User: The target is Stabilization protein from Hyphomicrobiales, possibly a single domain of it.

Target sequence: MRLRYQKRALKPIETALTFVAHRSPQGAAHIEASLSAAIGLISRHPHCGRKTPIPGVRRFYLTPYPYFFNYFAGEEEIVVQRFRHAARKPLSFEAR

Starting nanobody, numbered sequentially along the chain: EVQLVESGGGLVQAGGSLRLSCVASGIIVEYHSIAWYRQPPGNERDWVATILVGVTNYADSVKGRFTVSRDNAKNTLYLQMNSLEPEDTATYYCWDQANDIWGQGTLVTVSS

Co-folded model of the target and the binder:
Amino acid sequence: MRLRYQKRALKPIETALTFVAHRSPQGAAHIEASLSAAIGLISRHPHCGRKTPIPGVRRFYLTPYPYFFNYFAGEEEIVVQRFRHAARKPLSFEAR
Amino acid sequence: EVQLVESGGGLVQAGGSLRLSCVASGIIVEYHSIAWYRQPPGNERDWVATILVGVTNYADSVKGRFTVSRDNAKNTLYLQMNSLEPEDTATYYCWDQANDIWGQGTLVTVSS
Repeated sequence: MRLRYQKRALKPIETALTFVAHRSPQGAAHIEASLSAAIGLISRHPHCGRKTPIPGVRRFYLTPYPYFFNYFAGEEEIVVQRFRHAARKPLSFEAR
Repeated sequence: EVQLVESGGGLVQAGGSLRLSCVASGIIVEYHSIAWYRQPPGNERDWVATILVGVTNYADSVKGRFTVSRDNAKNTLYLQMNSLEPEDTATYYCWDQANDIWGQGTLVTVSS
């Protein structure tokens, strides 16, 4: 499965990792490891993220870190679309 | 239908150990991000640990005492809890992110 990032996804990832690295290099490393693991998983298993109302678009939370990304799971490629700061708790508790 | 069933809870003295199980059906646990949470009496659910492929993460309060693992052949996640403290008393749940599904929970009571 081919993976690419929309331009608007890249800067928020860079900004978030840079922000965390200034405060906690270990925290930044853990977030990066979690993101890498998530990308590896969705590349092999595109449906492992949570469904969204938009067809084909899924959301992956980097629990426990307060970040998520949306991605489109196409037939031949995965497109990372957005990366955003999330609520401090998992969405199942925060979305109530 | 996706289901998660926790087991292995019980009463244990401080300093003791328990191993919790989360048996899944309707999903393949290897292909999912699944987490352990706990809900202390009268409190909200708190994150405990996550396993994502081979990457594990733990809450600071349990780091070094708890270990999450996965048995793909049994489609089961485990939470090995060592050096238990009264503050670990809670109902423990597993959660599958993809389907937003919780198990029914298993009660762990740690007496002093």

Reply: The structures and effects on binding here are a model's predictions, presumably reasonable guesses but not measurements.

User: What does Val53→Trp do in the nanobody's CDR2?

Reply: Predicted binding is reduced. Val53 rests against the target's Leu41, and with tryptophan the model cannot place the nanobody reliably. The large ring may crowd this helix.

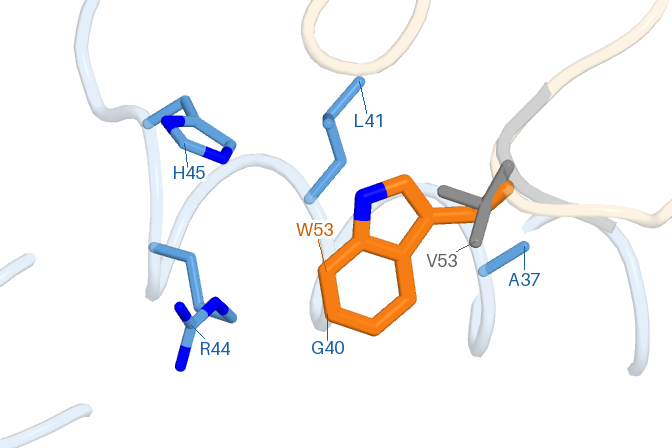
Val53→Trp near the target's Leu41 and Arg44, with the old side chain gray, the new one orange and target residues blue. Here and below, any dashes link polar atoms that lie close in one sampled model; the description keeps to bonds found in a majority of the models.

User: And Leu52→Trp, next door?

Reply: This also reduces predicted binding. Leu52 lies on a hydrophobic patch formed by the target's Ala37, Ala38 and Phe60. Tryptophan is probably too bulky to fit there, and the pose becomes uncertain.

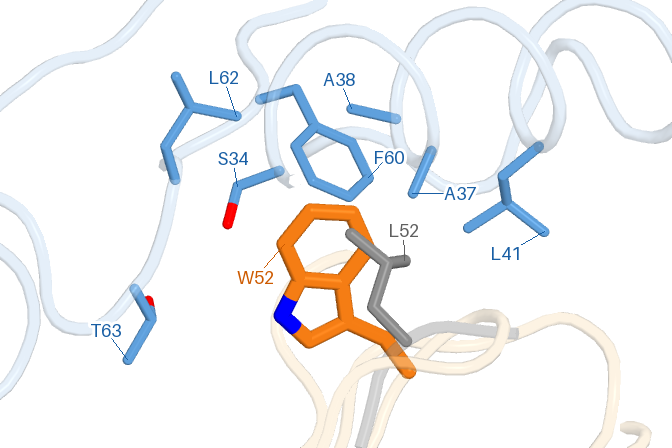
Leu52→Trp with the target's Ala37, Ala38 and Phe60.

User: What about Gln97→Asp with Ala98→Tyr, in CDR3?

Reply: Together they reduce predicted binding. Gln97 lies against the target's Tyr61 and hydrogen-bonds to its backbone, while its own backbone bonds to the target's Arg50. Ala98 touches the target's Cys48. No dependable pose emerges, and either change could be responsible.

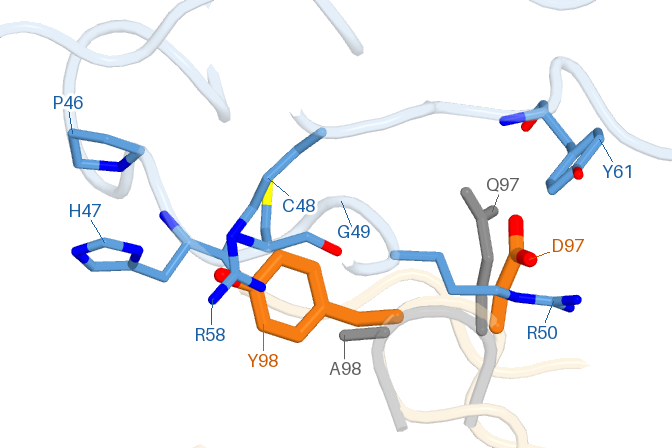
Gln97→Asp and Ala98→Tyr overlaid on the earlier pose, near the target's Cys48, Arg50 and Tyr61.

User: How does Thr50→Gln in CDR2 fare?

Reply: Predicted binding is improved, making this candidate the running best. Thr50 only grazes the target's Thr63, whereas the longer glutamine hydrogen-bonds to both its backbone and its side chain. That seems to outweigh losing the bond from Gln97's backbone to the target's Arg50.

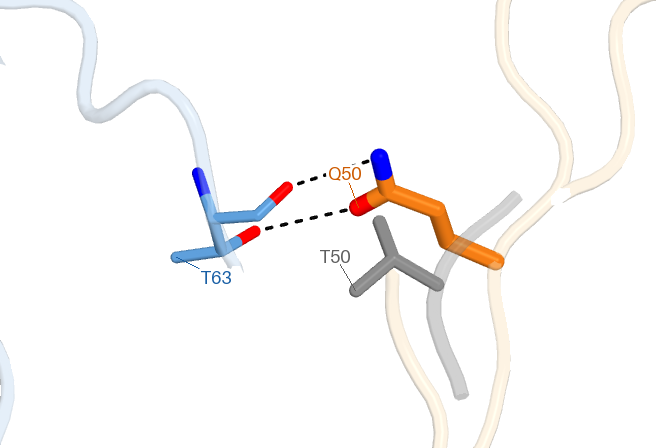
Thr50→Gln beside the target's Thr63.

User: With Gln50 in place, what does Leu52→Phe do?

Reply: It sharply reduces predicted binding. Leu52 now nestles among the target's Ala37, Ala38, Leu41 and Phe60, but the phenylalanine candidate has no trustworthy placement. A flat, rigid ring may fit this patch poorly despite being hydrophobic.

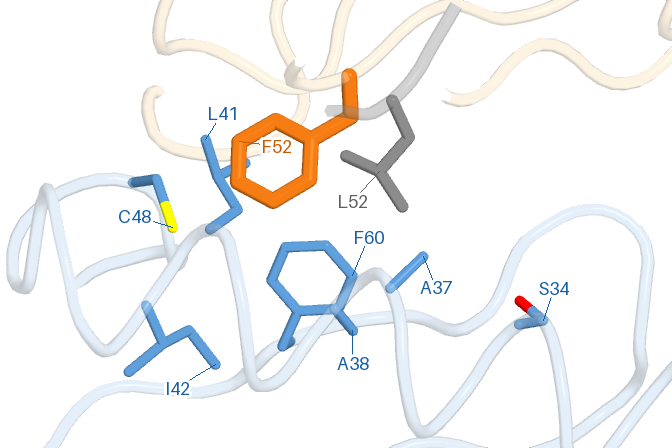
Leu52→Phe overlaid on the earlier pose, among the target's Ala37, Ala38, Leu41 and Phe60.

User: And Leu52→Met?

Reply: Predicted binding is reduced, though less severely, and the pose is again doubtful. Methionine is close to leucine in size, but unbranched and more flexible. Taken with the aromatic candidates, this suggests the patch favors leucine's particular shape.

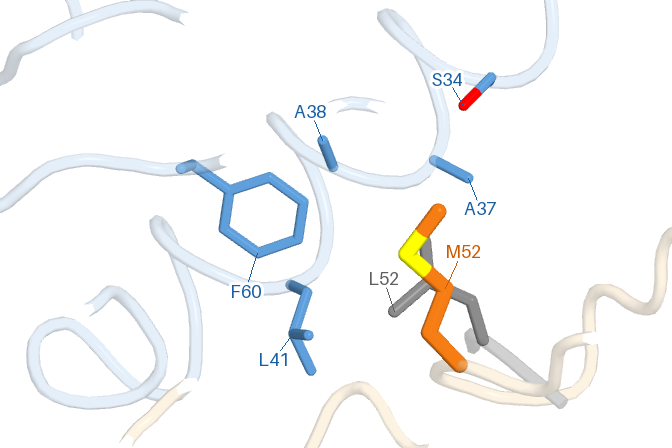
Leu52→Met with the target's Ala37, Leu41 and Phe60.

User: What happens with Gln97→Ser?

Reply: Predicted binding is greatly reduced. In the running best, Gln97 lies along the target's Phe60 and Tyr61 and hydrogen-bonds to the Tyr61 backbone. Serine is polar but probably too short to reach that strand, and the model finds no convincing arrangement.

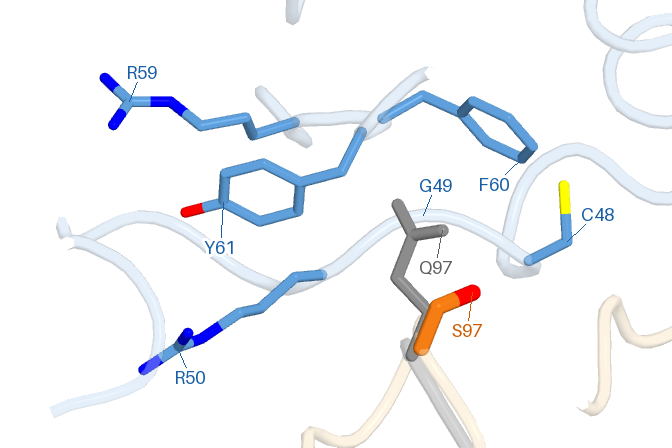
Gln97→Ser overlaid on the earlier pose, near the target's Phe60 and Tyr61.

User: How about Tyr31→Val in CDR1?

Reply: The change leaves predicted binding much reduced and the complex ill-defined. Tyr31 leans on the target's His45, and a short, branched valine presumably cannot replace the broad surface of its ring.

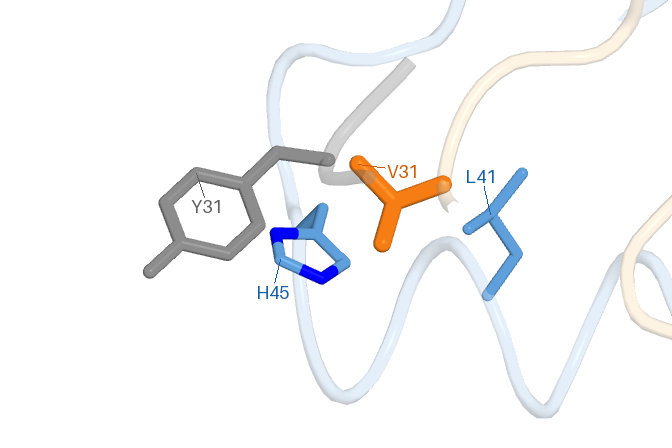
Tyr31→Val near the target's Leu41 and His45.

User: What does Val55→Leu do in CDR2?

Reply: It improves predicted binding and joins Gln50 in the running best. Val55 has no consistent target contact in the Gln50 design, while leucine reaches the target's Ala33 and Ala37. Their small methyl groups likely leave room for a longer hydrophobic side chain to settle against the helix.

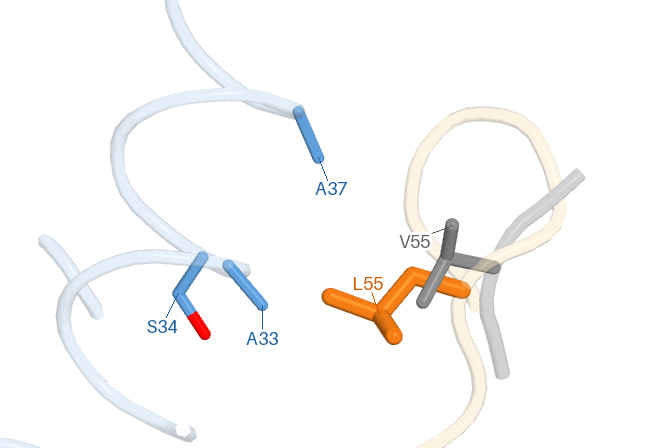
Val55→Leu beside the target's Ala33, Ser34 and Ala37.

User: And Glu30→Tyr in CDR1 together with Ala98→Leu?

Reply: Predicted binding is strongly reduced, with no reliable pose. Glu30 only brushes the target's Leu41, and Ala98 sits against the target's Cys48. Both replacements add bulk, so crowding is plausible, but their effects cannot be separated.

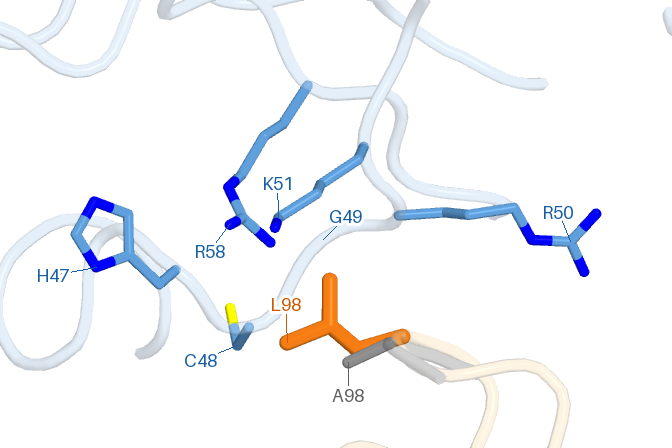
Ala98→Leu overlaid on the earlier pose, near the target's Cys48, Gly49 and Arg50.

User: What about Glu30→Thr alone?

Reply: Here too predicted binding is greatly reduced, and the placement is uncertain. The faint contact between Glu30 and the target's Leu41 does not explain so large a loss. Both candidates altered here remove a negative charge, which might matter against an arginine-rich target.

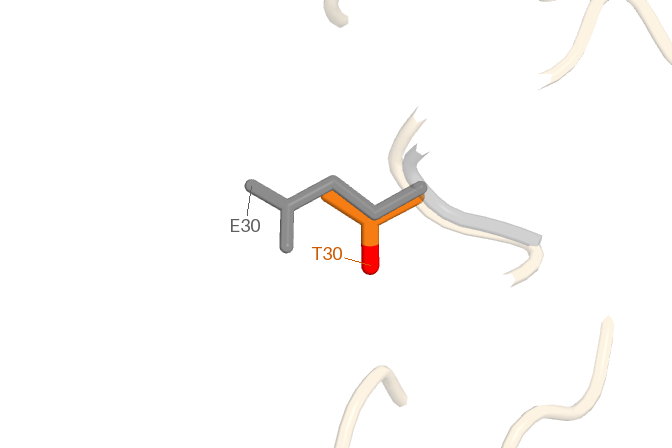
Glu30→Thr overlaid on the earlier pose, with no target residue close enough to draw.

User: How does Gln97→Leu fare?

Reply: It reduces predicted binding sharply, and the model settles on no clear pose. Leucine could in principle cover the target's Phe60 and Tyr61, but its side chain cannot hydrogen-bond to the Tyr61 backbone. Considering serine too, the position appears to need both reach and a polar tip.

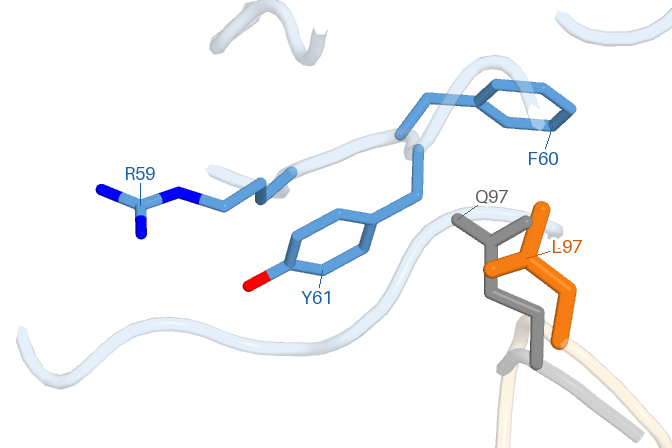
Gln97→Leu overlaid on the earlier pose, beside the target's Arg59, Phe60 and Tyr61.

User: What of Tyr31→Phe combined with Asn57→Leu in CDR2?

Reply: For the pair, predicted binding is much reduced and the pose unreliable. Tyr31 meets the target's His45, while Asn57 lightly touches the target's Ser34 and Tyr65. One change removes a hydroxyl and the other an amide, so lost polarity may matter, though neither is tested alone.

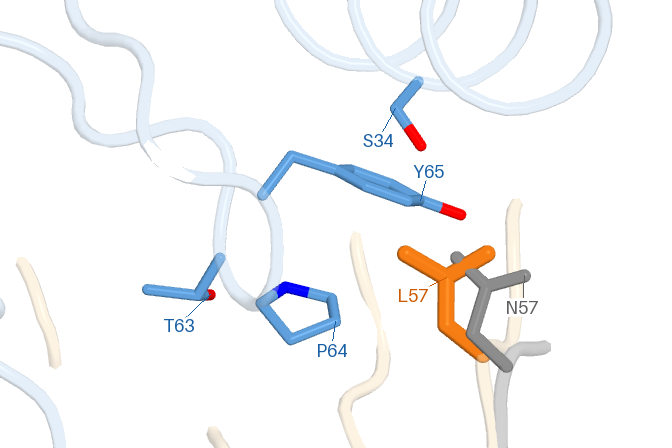
Asn57→Leu overlaid on the earlier pose, near the target's Ser34, Pro64 and Tyr65.

User: What does Val53→Gly do?

Reply: Predicted binding is improved, and Gly53 is carried into the running best. Valine's contact with the target's Leu41 gives way to a glancing one with the target's Arg44, so the contacts do not explain the gain. Glycine may let CDR2 bend more comfortably or relieve crowding, consistent with tryptophan's result here.

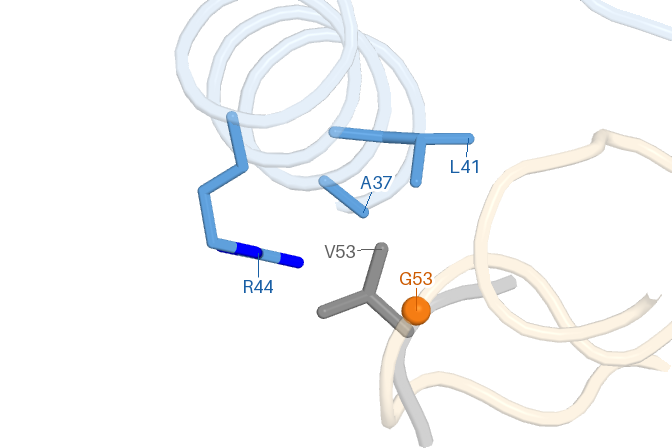
Val53→Gly near the target's Ala37, Leu41 and Arg44.

User: And Ala98→Asp?

Reply: That greatly reduces predicted binding, leaving the nanobody's position unresolved. Ala98 fits against the target's Cys48, where a larger, charged group may be hard to bury, even with the target's Arg50 nearby. The earlier paired changes also enlarge this residue, so space may be limited.

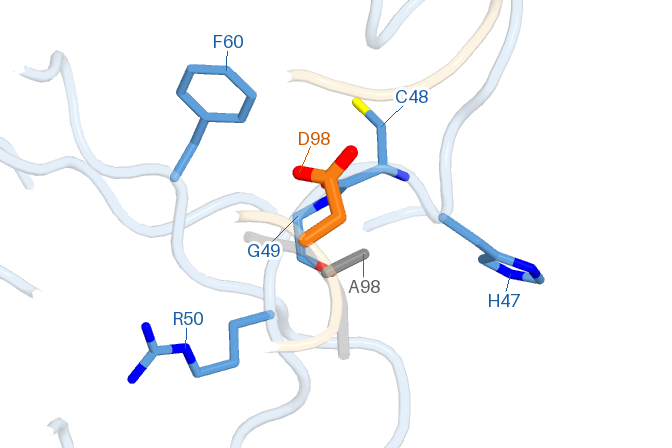
Ala98→Asp overlaid on the earlier pose, near the target's Cys48 and Arg50.

User: What about Ser33→Gln in CDR1 with Gln50→Thr?

Reply: The combination improves predicted binding and becomes the running best. Gln33 keeps serine's contact with the target's Phe60 and adds a hydrogen bond to the target's Tyr61 backbone. The restored Thr50 bonds to the backbone of the target's Thr63, but not its side chain.

Elsewhere, Gln97's backbone regains its bond to the target's Arg50, and Ala98 loses contact with the target's Cys48. Extra bonding along the strand may help, but neither change can be credited alone.

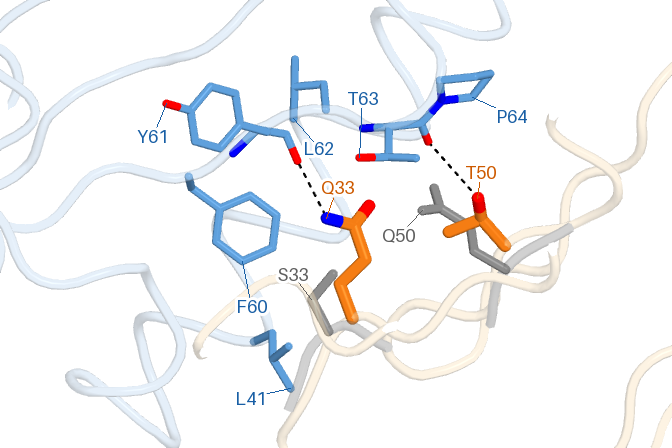
Ser33→Gln and Gln50→Thr beside the target's Phe60, Tyr61 and Thr63.

User: How do Gln33→Tyr and Asp100→Met, the latter in CDR3, fare together?

Reply: Predicted binding is sharply reduced, and no credible pose is found. Gln33 touches the target's Phe60 and bonds to the target's Tyr61 backbone, while Asp100 forms a salt bridge with the target's Arg50. Tyrosine lacks the amide and methionine lacks the charge, so either loss could account for the result.

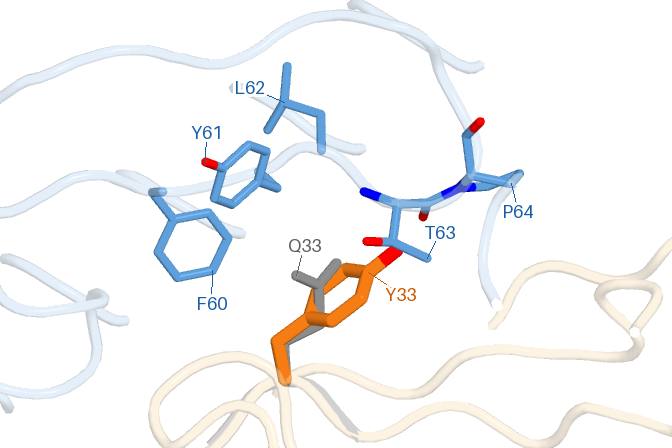
Gln33→Tyr overlaid on the earlier pose, near the target's Phe60, Tyr61 and Thr63.

User: Which design is best overall, and what does this target want from a binder?

Reply: The best carries Ser33→Gln, Val53→Gly and Val55→Leu, with position 50 back at threonine. Its predicted binding is greatly improved over the start, and its interface is modelled with confidence.

Its sequence: EVQLVESGGGLVQAGGSLRLSCVASGIIVEYHQIAWYRQPPGNERDWVATILGGLTNYADSVKGRFTVSRDNAKNTLYLQMNSLEPEDTATYYCWDQANDIWGQGTLVTVSS

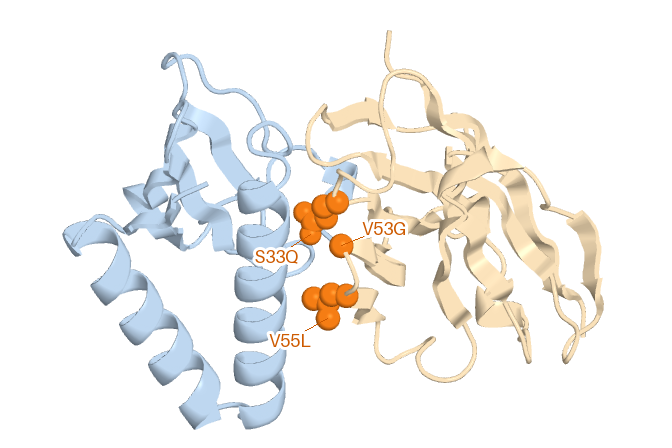
The whole final complex, with the target pale blue, the nanobody pale orange and side chains that differ from the start as orange spheres.

Against the target's helix, the predictions favor branched hydrophobic side chains: Leu52 among the target's Ala37, Ala38, Leu41 and Phe60, and Leu55 on the target's Ser34 and Ala37, with glycine at binder position 53.

Along the target's strand and following loop, they favor neutral polar groups. The binder's Gln33 and Gln97 bond to the Tyr61 backbone, its Thr50 to the Thr63 backbone, and its Asn57 to Tyr65.

Around these, the binder's Tyr31 covers the target's His45, and its acidic Asp100 pairs with the target's Arg50. The binder's Trp47 meets Pro64, its Trp95 meets Thr63, and its Arg45 and Trp102 meet Phe93, though no candidate alters those four binder residues.

The predictions argue against replacing the binder's Glu30, Leu52 or Gln97, shrinking Tyr31, or putting bulk at position 53 or charge at position 98.